# Substitutions in an antibody Fv directed at a Rhizobiaceae ABM domain

The site on this ABM domain-containing protein from Rhizobiaceae poses a mixed chemical problem. Its helices and strands present aromatic and aliphatic side chains alongside polar groups and charges of both signs, so a binder must cover nonpolar surface while compensating the polar groups it removes from water. All structures and binding outcomes described here are computed rather than measured.

Target sequence: MVYIIAYLTAHAGKGDEVVALTTPLIEATLKEAGCVSYELYRKPTDPDALVFVETWKDRAAIDAHFAEPHLKAFQTAAANLLASARVEIVHPEKIEVV

Starting Fv: VH: QVQLVQSGAEVKKPGASVKVSCKASGYGLTSNPFHWVRQAPGQGLEWMGYIDTFNGEAKYNEKFRGKATMTSDTSASTAYMELSSLRSDDTAVYYCARRWWLSSGFDYWGQGTTVTVSS VL: DIVMTQSPSTLSASVGDRVTITCKASQDVSYALAWYQQKPGKAPKLLISDGKFLQSGVPSRFSGSGSGTEFTLTISSLQPDDFATYFCQQSRLPPYTFGQGTKLEIK

In silico complex, binder last:
């Protein structure tokens, strides 16, 4: 199980437009065989601050996801709406459920 | 649209050091690392490393560890690479480069900085 | 380090020709491969990302294919502007190594 944490910051007032673009991305990504979960969240105090929290079966599933047309389409459509984006691939040592 | 503008050409003597800068402007992803790539005259491309501007950590190609020091000034959207103890075989064009988000390759390249090391 | 080997090292061709350039990785790089064009005195230009995705503004005569350890760049009908040096690069594991380059020359 491998995690992606993707932090997206829209330009001021553009958060809703970015969120609207994520609907087809989320729908297509959930159909990928290697996708375990794919969740988008907004910061309550800043509607332009977004985060994807994702779980993938393995690193190969992430490689396949990065090559998918639906991800490229989102990146292209969102290019002028985003002020920053940071993507982290997290390989946990263990997962402890409390 | 992202642009990477590098500092100008440098001529140095053996044993000196040089610091090359790379300034990002336009719609840039400030979290993406600045990568450095060198090209010796008539030669191919060599990846040297990157500086992660989020946490200030560099990752080096081991070939250049100790030769290159990569830093950044996030407030100035600028990355730096210092080359120490210069030798004639450090003569090259040095490029900075950045990905657009999740691209497997570098979408954006600086114009290159020529460093010439001669006695 | 992952060694990227391009073939051929030099390719002579005429305007209108179809050419292919091969890039082989010493180990699996999945889809994490890019193709660049470089002209003398200029920075490299990204043509293809993730083995197959044509970059914006790149003519449709360029195409990429492959995954894992073997990748190809194809130019379907050479134009005068296409005579340049081509590099592949893997970005799966640091150091992010380039192929040695393929110089495409006018015949």

Residues are numbered sequentially along each chain, not by an antibody convention.

## 1. Light-chain p.Phe53Tyr

Introduced into the starting design, light-chain p.Phe53Tyr produces no net change in predicted binding. In CDR-L2, phenylalanine lies against target Ala67, Pro69 and Lys72, whereas tyrosine keeps only Lys72. The added hydroxyl gains no hydrogen bond to the target, and the reduced packing appears to cost little. Phenylalanine is retained.

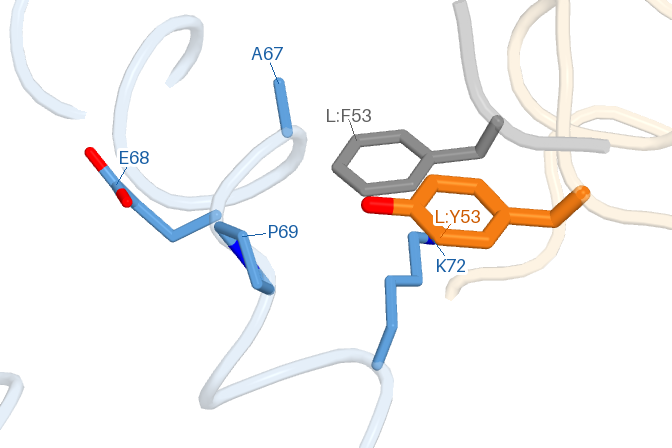
Light-chain p.Phe53Tyr is shown with the old side chain in gray, the new one in orange, and target Ala67, Glu68, Pro69 and Lys72 in blue. Only one of the repeated predictions is pictured each time, with dashes for its possible hydrogen bonds; the discussion ignores those that don't recur across predictions.

## 2. Light-chain p.Asp50Ser

If light-chain p.Asp50Ser is made, binding is expected to be comparable. The CDR-L2 aspartate touches target Ala67 and forms a salt bridge with target Lys72, while serine only grazes target Phe66. A new hydrogen bond from light-chain Lys52 to the target Ala67 backbone may offset the loss. Aspartate stays.

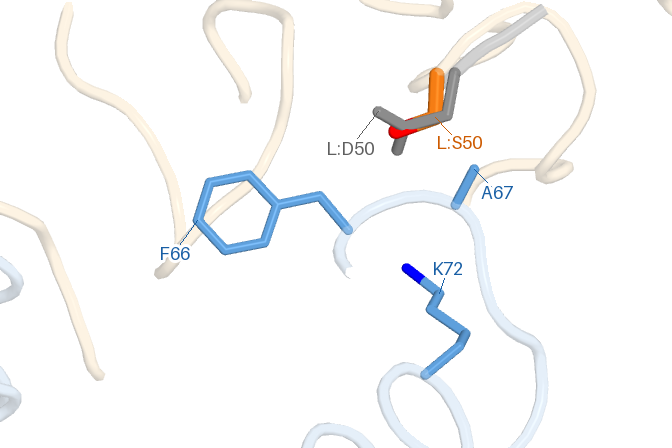
Light-chain p.Asp50Ser is shown with target Phe66, Ala67 and Lys72.

## 3. Heavy-chain p.Leu102Phe

Introducing heavy-chain p.Leu102Phe gives no appreciable shift in modelled binding. The CDR-H3 leucine meets target Phe66, Leu71, Gln75 and Val87. Phenylalanine keeps the hydrophobic partners but loses Gln75, suggesting that this patch accepts extra bulk without rewarding it. The substitution is not carried forward.

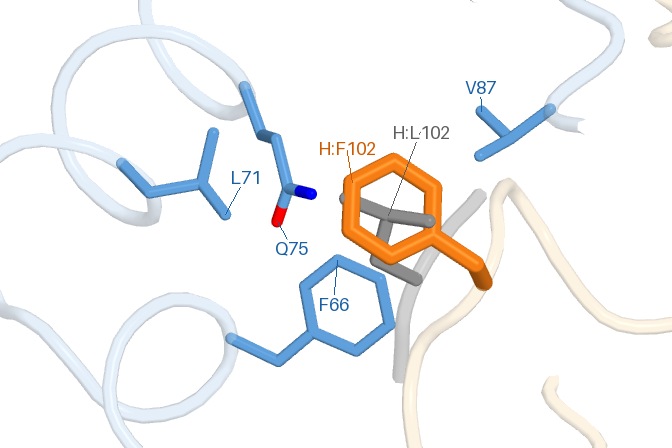
Heavy-chain p.Leu102Phe is shown with target Phe66, Leu71, Gln75 and Val87.

## 4. Heavy-chain p.Ser31Trp and light-chain p.Arg92Glu

With heavy-chain p.Ser31Trp and light-chain p.Arg92Glu, the Fv is predicted to bind worse. In CDR-H1, tryptophan trades serine's hydrogen bond to the target Ala85 backbone for contact with target Tyr7, and heavy-chain Leu29 also loses Ala85. In CDR-L3, glutamate replaces arginine's salt bridge to target Asp63 with a close approach of like charges. Either change could be responsible, and neither is kept.

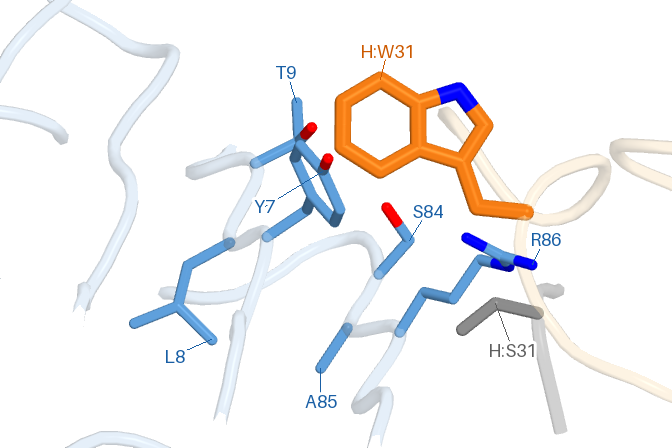
Heavy-chain p.Ser31Trp is shown with target residues including Tyr7, Ser84, Ala85 and Arg86.

## 5. Heavy-chain p.Leu29Phe and light-chain p.Arg92Gln

Introduced together, heavy-chain p.Leu29Phe and light-chain p.Arg92Gln produce a loss in predicted binding. The CDR-H1 leucine rests against target Ser84 and Ala85, but phenylalanine finds no stable contact. Heavy-chain Ser31 also loses its hydrogen bond, and heavy-chain Trp100 leaves target Ala79. Glutamine offers target Asp63 a neutral hydrogen bond in place of the salt bridge. Poor fit of the ring and lost charge pairing are both plausible causes, and both substitutions are dropped.

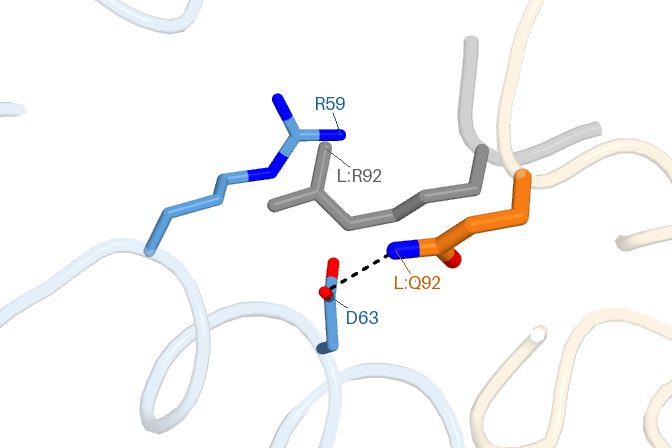
Light-chain p.Arg92Gln is shown with target Arg59 and Asp63.

## 6. Light-chain p.Ser49Thr

If light-chain p.Ser49Thr is made, computed binding is comparable. This framework position only brushes target Lys72 with either side chain, so the added methyl group probably has little to act on. The starting design remains the best design so far.

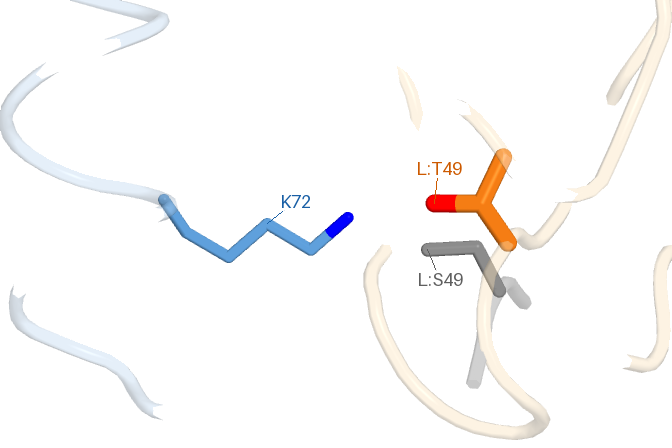
Light-chain p.Ser49Thr is shown with target Lys72.

## 7. Light-chain p.Phe53Trp

Introducing light-chain p.Phe53Trp yields essentially no shift in predicted binding. Tryptophan preserves the contacts with target Pro69 and Lys72, and exchanges packing against target Ala67 for a hydrogen bond to its backbone. The aromatic residues seem roughly interchangeable here, and phenylalanine again stays.

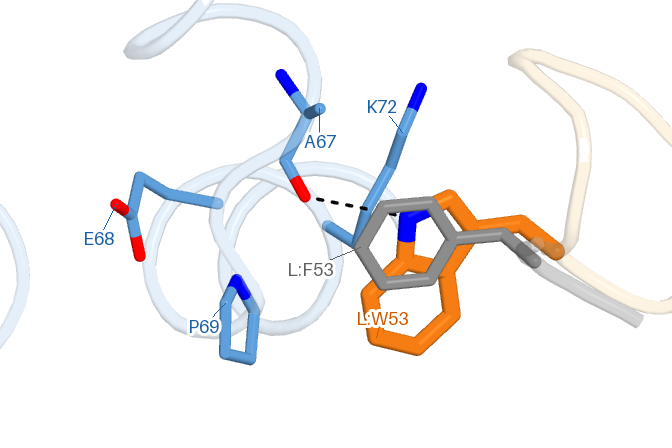
Light-chain p.Phe53Trp is shown with target Ala67, Glu68, Pro69 and Lys72.

## 8. Heavy-chain p.Phe54Arg and p.Leu102Val

With heavy-chain p.Phe54Arg and p.Leu102Val, the Fv is expected to bind about as well as before. In CDR-H2, arginine keeps phenylalanine's contact with target Arg86, bringing like charges together, but also reaches target Tyr7 and forms a salt bridge with target Glu88. The shorter valine loses target Leu71 and Gln75, and heavy-chain Leu29 and Ser31 release target Ala85. Gains and losses may cancel. Neither substitution is kept.

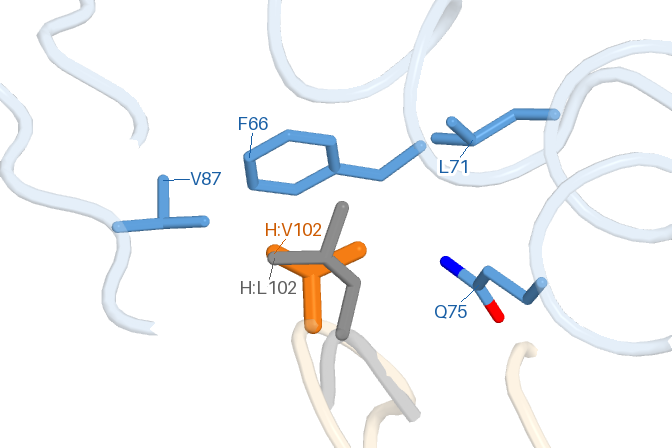
Heavy-chain p.Leu102Val is shown with target Phe66, Leu71, Gln75 and Val87.

## 9. Heavy-chain p.Asn32Asp and light-chain p.Ser49Thr

Introduced into the best design so far, heavy-chain p.Asn32Asp and light-chain p.Ser49Thr produce a large gain in predicted binding. The CDR-H1 asparagine scarcely reaches target Ala85, whereas aspartate, similar in size but charged, forms a salt bridge with target Arg86, as heavy-chain Asp52 already does. Heavy-chain Trp100 gains packing against target Gln75, and heavy-chain Trp101 gains a backbone hydrogen bond to it while leaving target Leu8. The heavy-chain Ser31 hydrogen bond is lost.

Threonine still only skims target Lys72 and is neutral alone in design 6, so the gain probably comes from giving Arg86 another complementary partner. Both substitutions are carried forward.

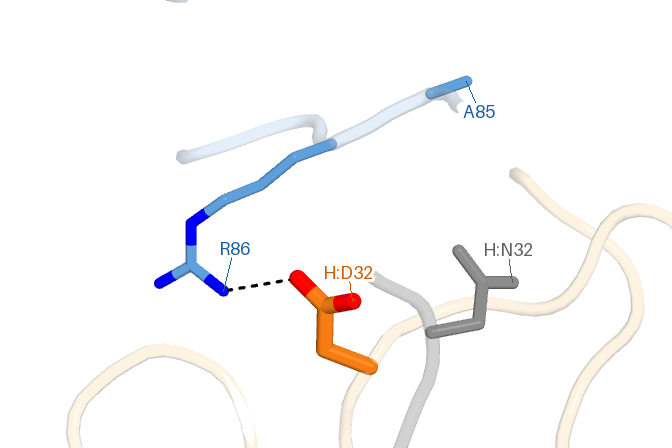
Heavy-chain p.Asn32Asp is shown with target Ala85 and Arg86.

## 10. Heavy-chain p.Leu102Val and light-chain p.Phe53Thr

If heavy-chain p.Leu102Val and light-chain p.Phe53Thr are made, binding is expected to be poorer than in design 9. Of leucine's partners, valine here keeps only target Val87, and heavy-chain Trp101 loses its hydrogen bond to target Gln75 while regaining target Leu8. Threonine gives up target Ala67 and hardly meets target Lys72. Reduced packing in both places may explain the decline, although the effects cannot be separated. Both substitutions are discarded.

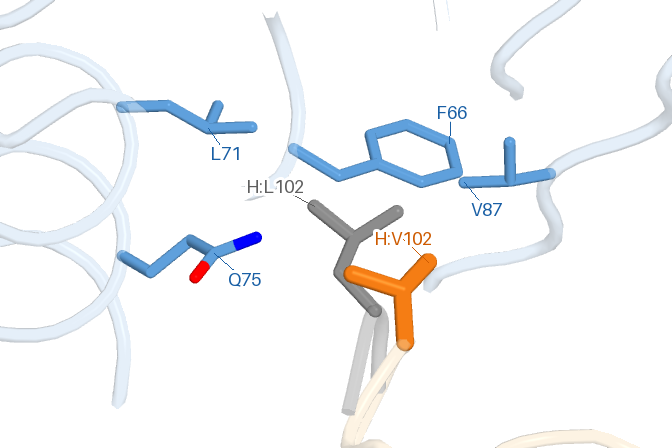
Heavy-chain p.Leu102Val is shown with target Phe66, Leu71, Gln75 and Val87.

## 11. Heavy-chain p.Leu29Val

Introducing heavy-chain p.Leu29Val brings no notable shift in computed binding. Valine matches leucine's contacts with target Leu82, Ser84 and Ala85, so a smaller aliphatic side chain appears sufficient. Heavy-chain Tyr27 gains contact with target His11 and a hydrogen bond to the target Asn80 backbone, without evident benefit. Leucine is retained.

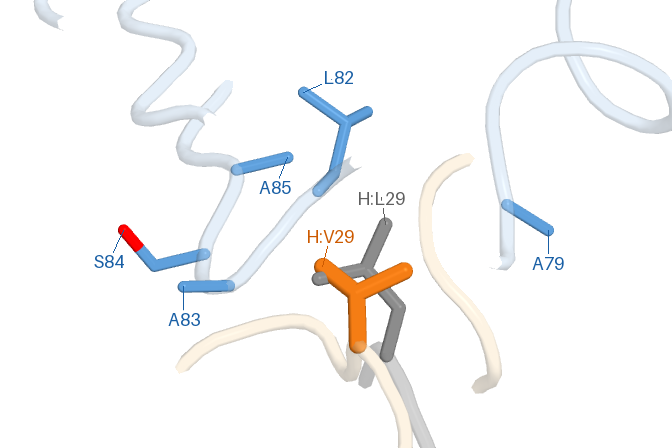
Heavy-chain p.Leu29Val is shown with target Ala79, Leu82, Ala83, Ser84 and Ala85.

## 12. Heavy-chain p.Leu102Thr

With heavy-chain p.Leu102Thr, the Fv is predicted to bind better. Threonine keeps target Phe66 and Val87, loses target Leu71, and turns leucine's packing against target Gln75 into a hydrogen bond. Heavy-chain Trp101 gives up its own bond to Gln75 and regains target Leu8.

Threonine resembles valine in shape but carries a hydroxyl, which may suit a hydrophobic patch bordered by an amide. Valine appears only in paired substitutions, so that comparison is indirect. Threonine is carried forward.

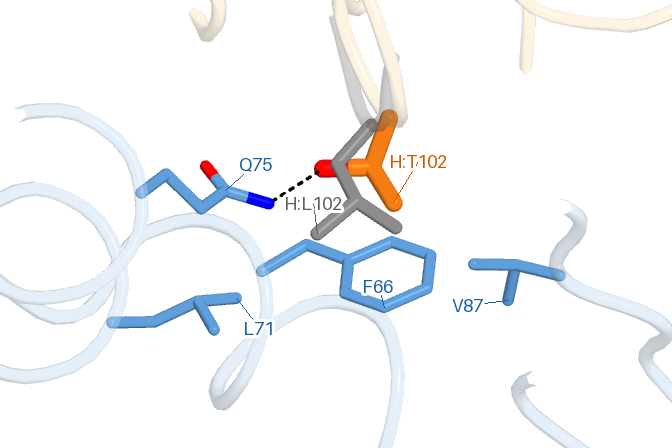
Heavy-chain p.Leu102Thr is shown with target Phe66, Leu71, Gln75 and Val87.

## 13. Light-chain p.Arg92Gly

Introduced into the best design so far, light-chain p.Arg92Gly produces a gain in modelled binding. The salt bridge to target Asp63 disappears, but the glycine backbone forms a hydrogen bond with target Arg59. In CDR-L1, light-chain Ser30 now touches target Ala60 and bonds to its backbone, while light-chain Ala32 meets target Asp63.

Removing the side chain probably lets both loops settle closer to the helix, an opportunity that the larger glutamate and glutamine of designs 4 and 5 would not offer. Glycine is carried forward.

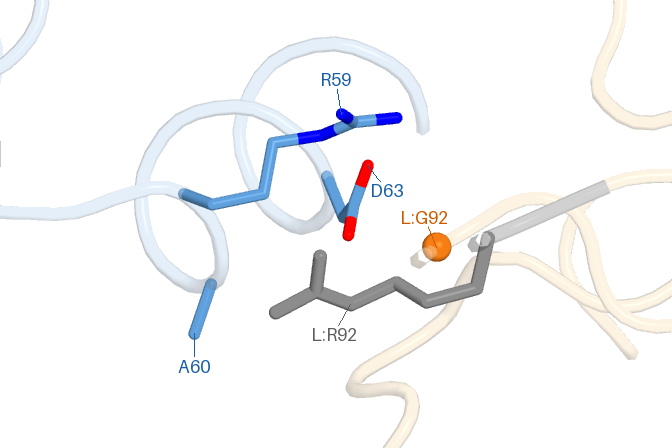
Light-chain p.Arg92Gly is shown with target Arg59, Ala60 and Asp63.

## 14. Heavy-chain p.Asp32Asn and p.Phe54Lys

If heavy-chain p.Asp32Asn and p.Phe54Lys are made, binding is predicted to be poorer. Asparagine forfeits the salt bridge to target Arg86, and lysine sets a positive charge against that arginine where phenylalanine offers a neutral ring. Heavy-chain Ser31 recovers its hydrogen bond to target Ala85, apparently without compensating. Both substitutions make the surroundings of Arg86 more positive, so either may contribute. Neither is kept.

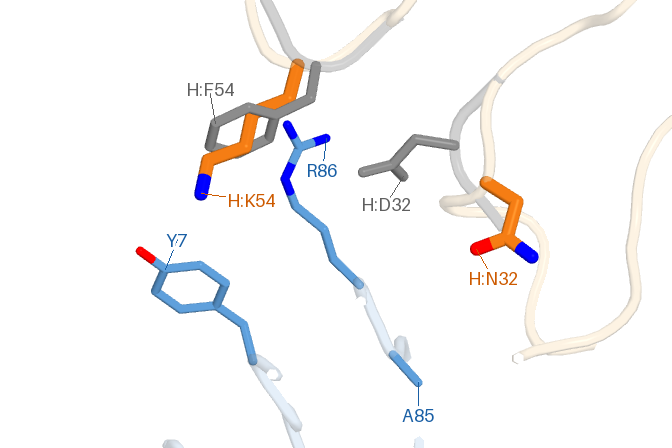
Heavy-chain p.Phe54Lys and p.Asp32Asn are shown with target Tyr7, Ala85 and Arg86.

## 15. Heavy-chain p.Asp52Tyr

Introducing heavy-chain p.Asp52Tyr gives no appreciable shift in predicted binding. Target Arg86 loses its salt bridges to both this CDR-H2 position and heavy-chain Asp32. Tyrosine instead lies against target Arg86 and Glu88 and forms hydrogen bonds with both, suggesting that such contacts can stand in for charge pairing. Aspartate is retained.

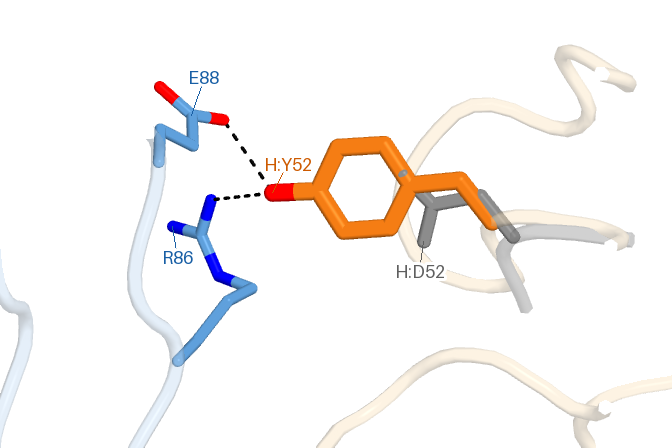
Heavy-chain p.Asp52Tyr is shown with target Arg86 and Glu88.

## The final design and the preferences of the target

Design 13 is the best overall, with a confidently modelled interface and far better predicted binding than the start. It carries heavy-chain p.Asn32Asp and p.Leu102Thr with light-chain p.Ser49Thr and p.Arg92Gly.

Final Fv: VH: QVQLVQSGAEVKKPGASVKVSCKASGYGLTSDPFHWVRQAPGQGLEWMGYIDTFNGEAKYNEKFRGKATMTSDTSASTAYMELSSLRSDDTAVYYCARRWWTSSGFDYWGQGTTVTVSS VL: DIVMTQSPSTLSASVGDRVTITCKASQDVSYALAWYQQKPGKAPKLLITDGKFLQSGVPSRFSGSGSGTEFTLTISSLQPDDFATYFCQQSGLPPYTFGQGTKLEIK

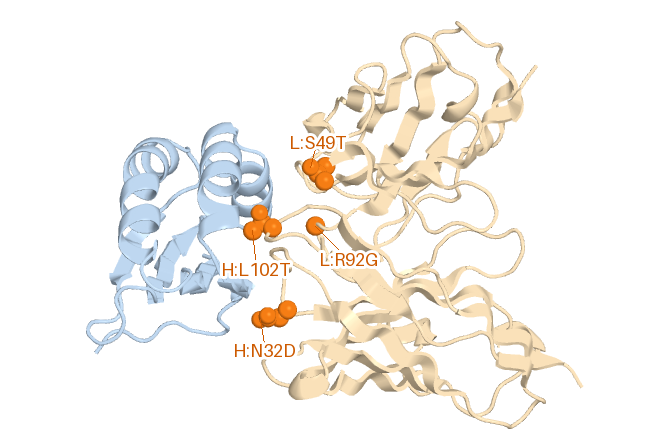
The final complex is shown with the target in pale blue, the binder in pale orange, and side chains that differ from the start as orange spheres.

Around target Arg86, the predictions favor aspartates at heavy-chain positions 32 and 52 beside heavy-chain Phe54, with tyrosine a comparable choice at position 52. At heavy-chain position 102 they favor threonine, which serves both the nonpolar target Phe66 and Val87 and the polar target Gln75. Heavy-chain Trp100 and Trp101 cover much of the remaining hydrophobic surface, although neither is varied, and leucine or valine suits heavy-chain position 29. On the light chain, the predictions favor glycine at position 92, near target Arg59, and accept phenylalanine, tyrosine or tryptophan at position 53.

The cautions are less certain because each rests on paired substitutions. The predictions disfavor removing an acid while adding a base beside target Arg86, combining a bulky ring at heavy-chain position 29 or 31 with glutamine or glutamate facing target Asp63, and giving up packing at heavy-chain position 102 and light-chain position 53 together.